# Designing a minibinder for an alpha/beta family hydrolase

The target is an alpha/beta family hydrolase from Alphaproteobacteria.

Target sequence: MKNLICGLALLVAATAPATARGTTAGSDSNSATPIHFGTSHEITSSVLGETRTVNVWLPPEHDTAEMPYTVLYLIDGGVEQDFPHIAGLAQLGVISWQYEPLIVVGIETTERIHELTPAPEDARYRTQFDTSGGAEAFRAYIAQDVIPFIEATYRVGERRAVIGESLAGLFIVDTLLEQPDLFDDYISVSPSLWWDDQAVAGRAAERLAAAGHSDTRVYLTMGDEGGTMQAGLDTLLAALDAVEGAPEYRYVDRRETETHSTIYHGAALDALRWLYPYPPYDYGATPWYLIEGGQPDQAANEGNE

Starting binder sequence: RRRRRRRFDDEDREAFEEMKRIHDLINWDEDLGEFLDNFDPDDPDDDDLDEFYDYLDLFYYLFFKR

Here is the predicted structure of the unmutated complex.
């Protein structure tokens, strides 16, 4: 939209020049420009009754790409949370040809125990975690406020992906089971399946059997957490294997190489490579740089003296 | 500005008791459970304190994500 410029000509009297010259200049002897990486949005949520932050990273060519890009929704996607490193993986995919370009939408969380847990049925959990159980409302916020805002604001593809770790990983598994049509690709890293005495995993077989999952894909992984985290995961995996019509899934066991603290970034990279592989191109005898959309496999490094 | 000293204070004791109460319920990690069962809040040595603060950071990460 072009700004209208008012044609009002203001007669500027030749007034005394500004006299306070020495008051400000010395503090800015070097130039500094903020680095822009993405866009932060404030969303007024009728579901939550408050204003929330959503952060967006766009691949450079998203507006002109032949096909619109899949949106990767990131739970715990604040700028002080996981937005920088997950959006950085999406950027890496573009600049290194490792996977298809993605739009990243970081959904900030502020009260994670409340927002990311289903209502506990176990009275001990209700007592210990008395602010918990807001996952249904948080899912409704995503479905009714975030997704419609993003799809109205940006050119996006039809597939929706979701990623998260720990409590966000639990929320993602719970969403797969309770509202499987909300996303197409579910990436859950070290999900907190200890929640509510493992009740989420305990109902997985029933929930998976109650819904169809055509075209749904699930990526699961866990580090060396053990205990009730691993027990919950084993139950979920058994349900995914046993239930006819369960979604396609990939489980990567990282218990020998990763901890809860170290697992996320590398697991996310692997998940993106699995879900969105950049198709290899056979250039034949034609050098890659002569082919539109070509990429270097082996740039000849020849000295022509 | 004074350098941080490794001193187990009343706030640390409260954090230990909370961590133990939560872990006794959720029984998430066997190594953490063993550490909590063997930790002496009345006379921890330096290695115990280092491990305690490492677990406290991990515990905080699990629930609050920094």

Every structure here, and every gain, loss or tie in binding, is a computed prediction rather than a measurement.

## Candidate 1

Q: What does I26→E, in the binder's first helix, do to the starting design?

A: Predicted binding is much weaker, and no reliable pose emerges. I26 rests against the target's Y125, F129 and W194, with a backbone hydrogen bond to T228. Burying a charged carboxylate among these aromatic rings is probably costly. The starting design remains the running best.

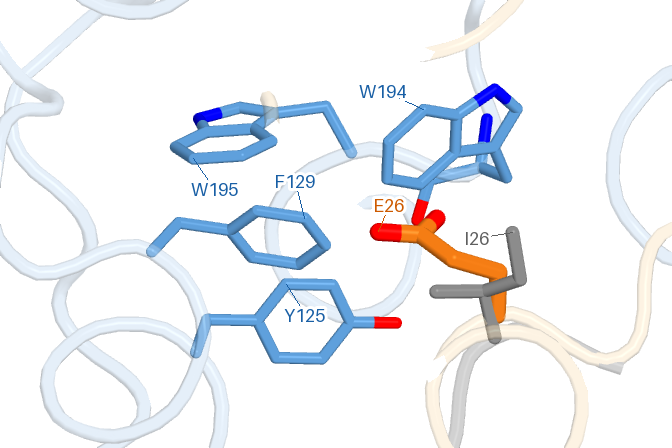
I26→E laid onto the earlier pose near target Y125, F129 and W194, with the old side chain gray, the new one orange and target residues blue. Each close-up shows one of several predicted models, with close polar atoms joined by dashes; the text follows the consensus of the predictions, so the two can differ.

## Candidate 2

Q: How does the binder fare with three loop changes, N27→L, W28→I and K65→N?

A: Predicted binding is weaker, with no dependable placement on the target. In the running best, N27 hydrogen-bonds through the backbone to target T228, W28 lies against E225 and M229, and K65 forms salt bridges with D82 and E165. Removing a positive charge from that acidic site could hurt, but the changes cannot be judged separately. None is kept.

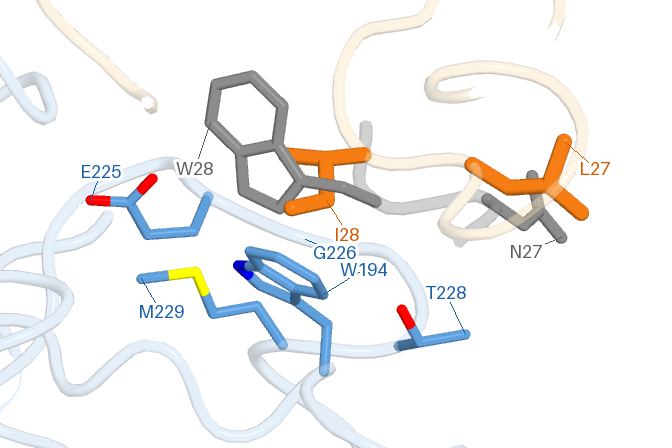
W28→I and N27→L beside target W194, E225, T228 and M229.

## Candidate 3

Q: What follows from E18→Q and L25→I in the binder's first helix, with L62→Y in its third?

A: Predicted binding is about the same. Q18 gives up the hydrogen bond to target Q128 and touches L4, while I25 preserves the packing on R124, Y125 and Q128. Y62 stays against H260 and adds backbone hydrogen bonds to R112 and S166. However, binder W28 loses E225, and binder K65 sits close to the like-charged target R112. Gains and losses may cancel, and the running best stands.

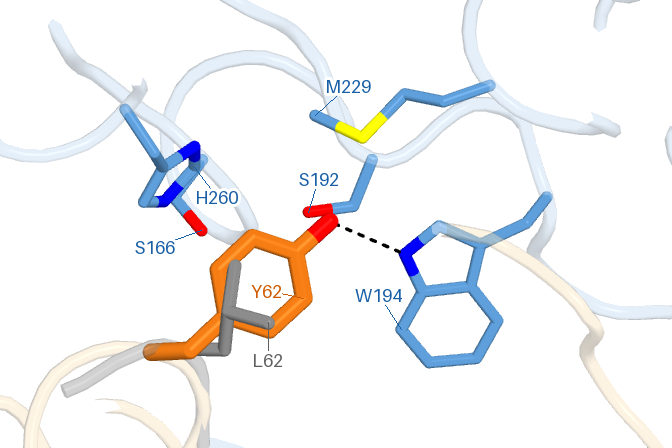
L62→Y near target S166, W194 and H260.

## Candidate 4

Q: What happens with D29→N, in the loop after the binder's first helix?

A: Predicted binding is stronger. D29 only grazes target E225, whereas N29 hydrogen-bonds to the backbone of D224 and E225. An amide can donate hydrogen bonds that a carboxylate cannot, and it probably also relieves repulsion from this acidic loop. Binder W28 trades its packing on E225 for a hydrogen bond, and binder L62 trades H260 for a backbone hydrogen bond to R112. This candidate becomes the running best.

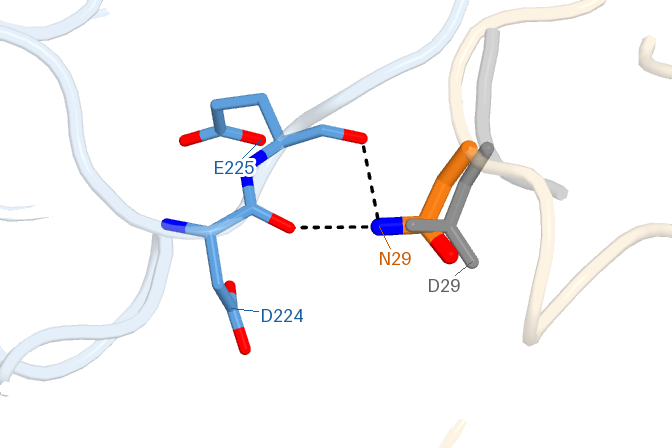
D29→N beside target D224 and E225.

## Candidate 5

Q: What is the effect of F64→P, just past the binder's third helix?

A: The change leaves predicted binding much weaker. F64 leans on target L8, but P64 makes no lasting contact and the pose shifts. Binder L62 and F63 lose their backbone hydrogen bonds to R112, and W28 loses its bond to E225. Proline restricts the backbone and lacks an amide hydrogen, so it may distort this stretch. The change is dropped.

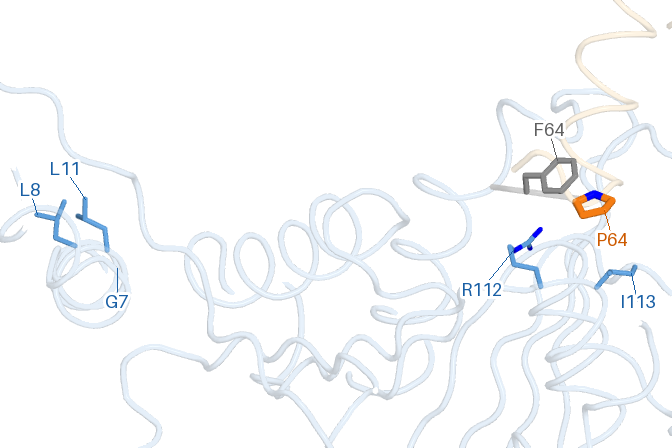
F64→P near target L8, R112 and I113.

## Candidate 6

Q: What comes of E18→R in the binder's first helix, with F59→M and F63→N in its third?

A: Predicted binding is far weaker. F63 packs against target I113, F129 and W194; N63 retains the backbone bond to R112 and hydrogen-bonds to S166, but leaves those hydrophobic partners. R18 loses the bond to Q128, and M59 finds no stable partner. As the pose moves, binder Y61 loses E165 and H260, although binder R66 gains a salt bridge to D82. Losing the ring at 63 is a plausible but unisolated cause. The running best is unchanged.

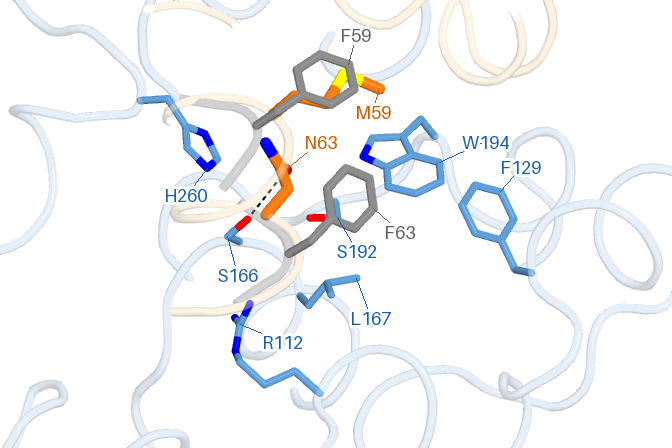
F63→N and F59→M, with target R112, F129, S166 and W194.

## Candidate 7

Q: How do E14→L, I22→F and I26→L, all in the binder's first helix, affect the design?

A: Together they make predicted binding much weaker, and the pose becomes uncertain. E14 has no regular target partner, I22 touches Q128, and I26 sits against Y125, F129 and W194. A bulkier ring at 22 or different branching at 26 might spoil the fit, but without a reliable pose this is conjecture. All are discarded.

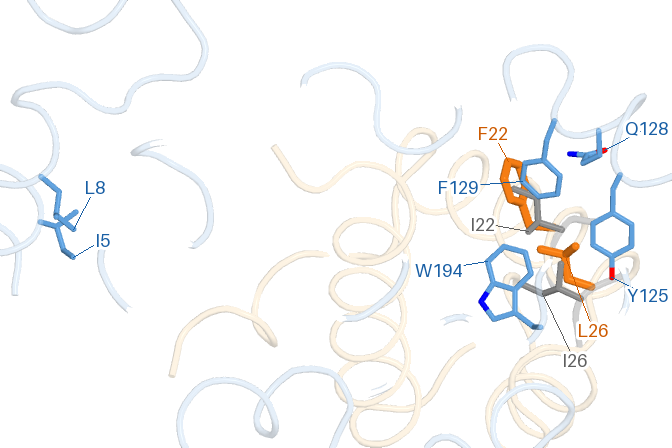
I26→L and I22→F near target Y125, Q128, F129 and W194.

## Candidate 8

Q: What results from I26→T in the binder's first helix, D31→K in its second and F64→N in its final loop?

A: Predicted binding comes out stronger. T26, branched near the backbone like isoleucine, keeps the aromatic contacts and the backbone bond to target T228. K31 forms a salt bridge with D224, where D31 has no steady contact. N64 leaves L8 and merely brushes I5 and R112, suggesting that the trouble with P64 is proline itself. Binder E30 gains a backbone bond to E225 as W28 and N29 lose their hydrogen bonds to it.

The charge reversal is an appealing explanation, though it is not tested alone. All three changes enter the running best.

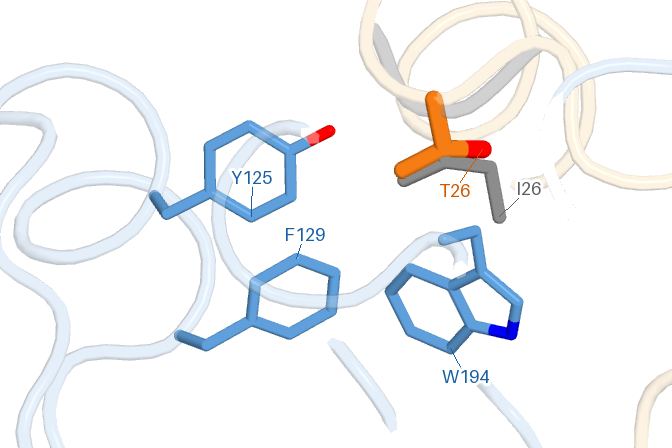
I26→T against target Y125, F129 and W194.

## Candidate 9

Q: What about L25→V in the binder's first helix, W28→M in the following loop and L62→I in its third helix?

A: There is little difference in predicted binding. The shorter V25 keeps target R124 and Y125 but loses Q128. M28 keeps W194 without the tryptophan's contacts to M229 and H260. I62 holds R112 and H260 but loses W194. These sites appear to tolerate other nonpolar side chains, and the running best stays.

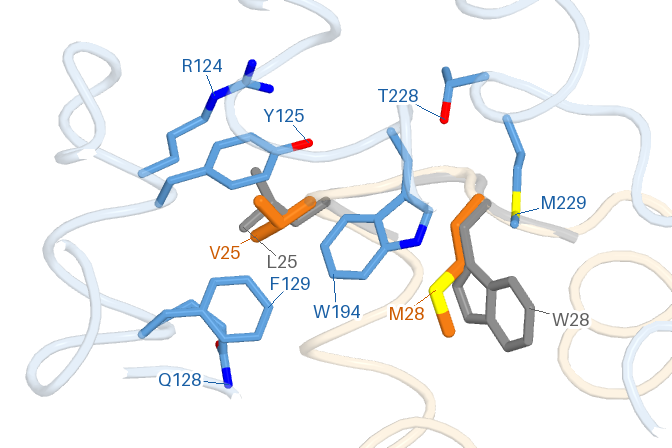
W28→M and L25→V near target R124, Y125, W194 and M229.

## Candidate 10

Q: What does the binder change L62→I do alone?

A: Predicted binding is essentially unchanged. I62 keeps the backbone bond to target R112 and the packing on H260. It loses W194, as does binder F63, while binder W28 loses H260. Those contacts seem dispensable here, but the swap brings no advantage and L62 remains.

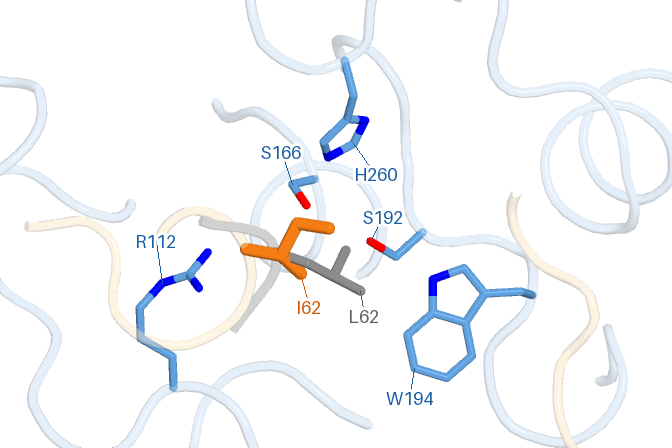
L62→I among target R112, W194 and H260.

## Candidate 11

Q: How does the binder respond to W28→M with E30→D in its second helix and F59→L in its third?

A: Predicted binding stays roughly level. M28 packs on target W194 and replaces packing on M229 with a backbone hydrogen bond. D30 keeps the backbone bond to E225, and adds packing on G226 and a hydrogen bond to the G227 backbone. Possibly offsetting this, L59 hardly reaches the target L8 that F59 rests on, binder I22 loses Q128 and F129, and binder T26 loses F129. The changes are not adopted.

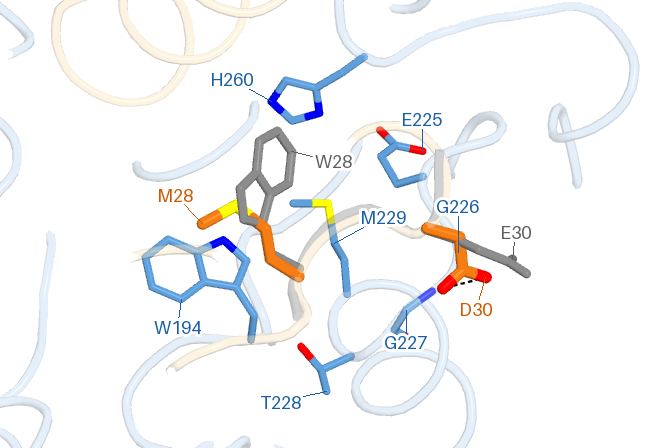
W28→M and E30→D near target W194, G226, G227 and M229.

## Candidate 12

Q: Does R1→M, at the binder's N-terminus, alter the prediction?

A: Predicted binding is about the same. Neither residue makes steady contact with the target, which fits the lack of effect. R1 stays.

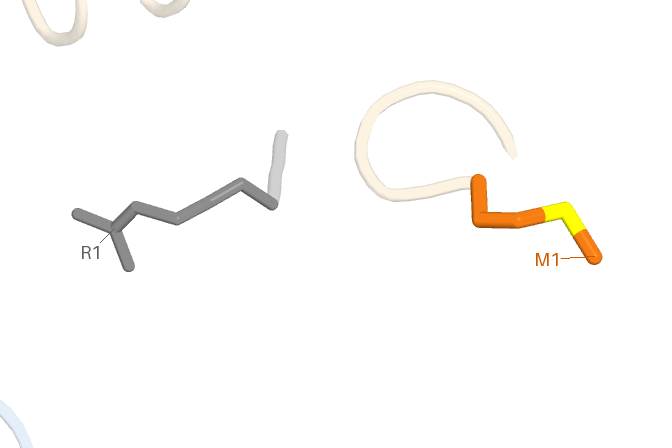
R1→M, with the old binder laid onto the new pose and no target residue close enough to draw.

## Candidate 13

Q: What happens when R3→P, near the binder's N-terminus, joins W28→M and E30→D?

A: Predicted binding is stronger. M28 again packs on target W194 and bonds to the M229 backbone, while the shorter acid D30 reaches G226 and G227. Binder N29 and K31 gain packing on E225 and D224 respectively, though T26 loses F129. Neither R3 nor P3 has a steady target contact.

Unlike candidate 11, this one keeps F59 and carries P3. Either difference could matter, and the contacts do not settle which. It becomes the running best.

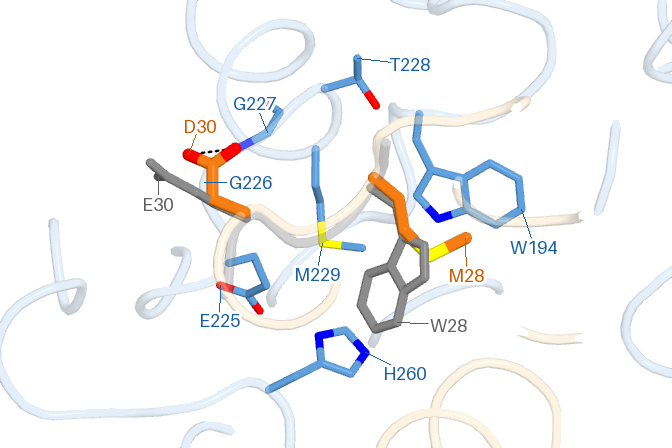
W28→M and E30→D beside target W194, E225, G227 and M229.

## Candidate 14

Q: What is the outcome of E18→Q in the binder's first helix, with Y60→W and F63→L in its third?

A: This combination gives weaker predicted binding. Positions 18 and 60 have little or no target contact before or after. L63 keeps target W194 but loses I113, F129 and the backbone bond to R112, and binder K65 loses Q81. The contacts point to leucine filling the phenylalanine's site poorly, although that change is not isolated. The running best is retained.

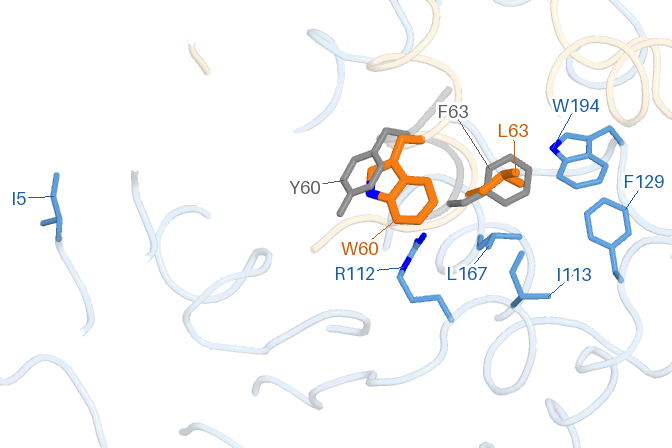
F63→L and Y60→W, with target R112, I113, F129 and W194.

## Candidate 15

Q: How does the binder fare with T26→W in its first helix, M28→Y in the next loop and F63→G in its third helix?

A: Predicted binding is far weaker, with no trustworthy pose. All three original residues pack on target W194. Tryptophan may crowd the site at 26, while glycine removes the packing at 63 and may loosen the helix. Individual effects cannot be separated, and none of the changes is kept.

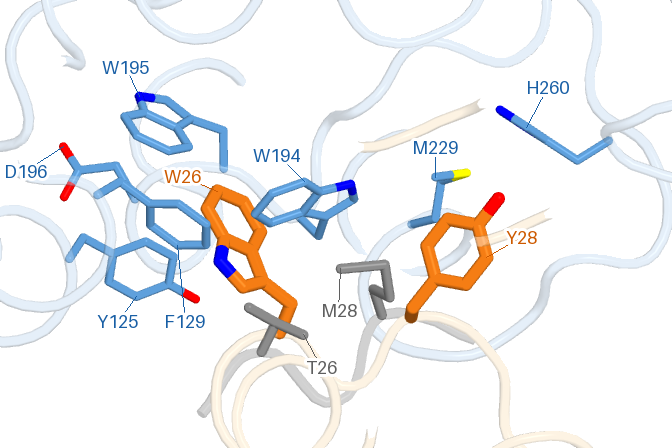
M28→Y and T26→W laid onto the earlier pose near target Y125, F129, W194 and M229.

## What this target wants from a binder

The overall best is candidate 13, carrying R3→P, I26→T, W28→M, D29→N, E30→D, D31→K and F64→N. Its interface is confidently modelled, and its predicted binding is much stronger than the starting design's.

Final binder sequence: RRPRRRRFDDEDREAFEEMKRIHDLTNMNDKLGEFLDNFDPDDPDDDDLDEFYDYLDLFYYLFNKR

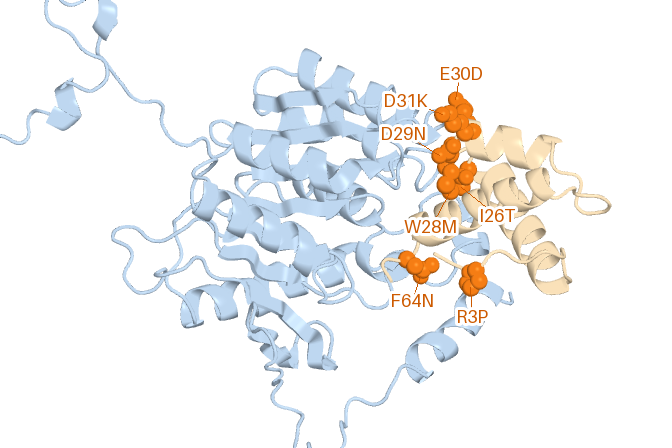
The final complex, with the target pale blue, the binder pale orange and side chains that differ from the start as orange spheres.

The predictions favor nonpolar packing around target Y125, F129 and W194. Binder I22 and L25 cover the Y125–F129 stretch, position 26 suits a compact, branched isoleucine or threonine, and position 28 accepts methionine or tryptophan. F63 spans I113, F129 and W194, and every candidate replacing it has weaker predicted binding, always alongside other changes.

Along target D224–M229, the predictions favor backbone hydrogen bonds from binder residues 26, 27, 28 and 30, a neutral amide at 29, aspartate at 30 and lysine at 31. Only D29→N shows a gain on its own.

Near the binder's C-terminus, Y61 hydrogen-bonds to target E165, L58, Y61 and L62 pack on H260, and K65 pairs with D82 and E165. Position 62 also accepts isoleucine.

The predictions argue against glutamate at 26, aspartate at 29 and proline at 64. More tentatively, they disfavor a large ring at 26, a smaller side chain at 63 and loss of the positive charge at 65.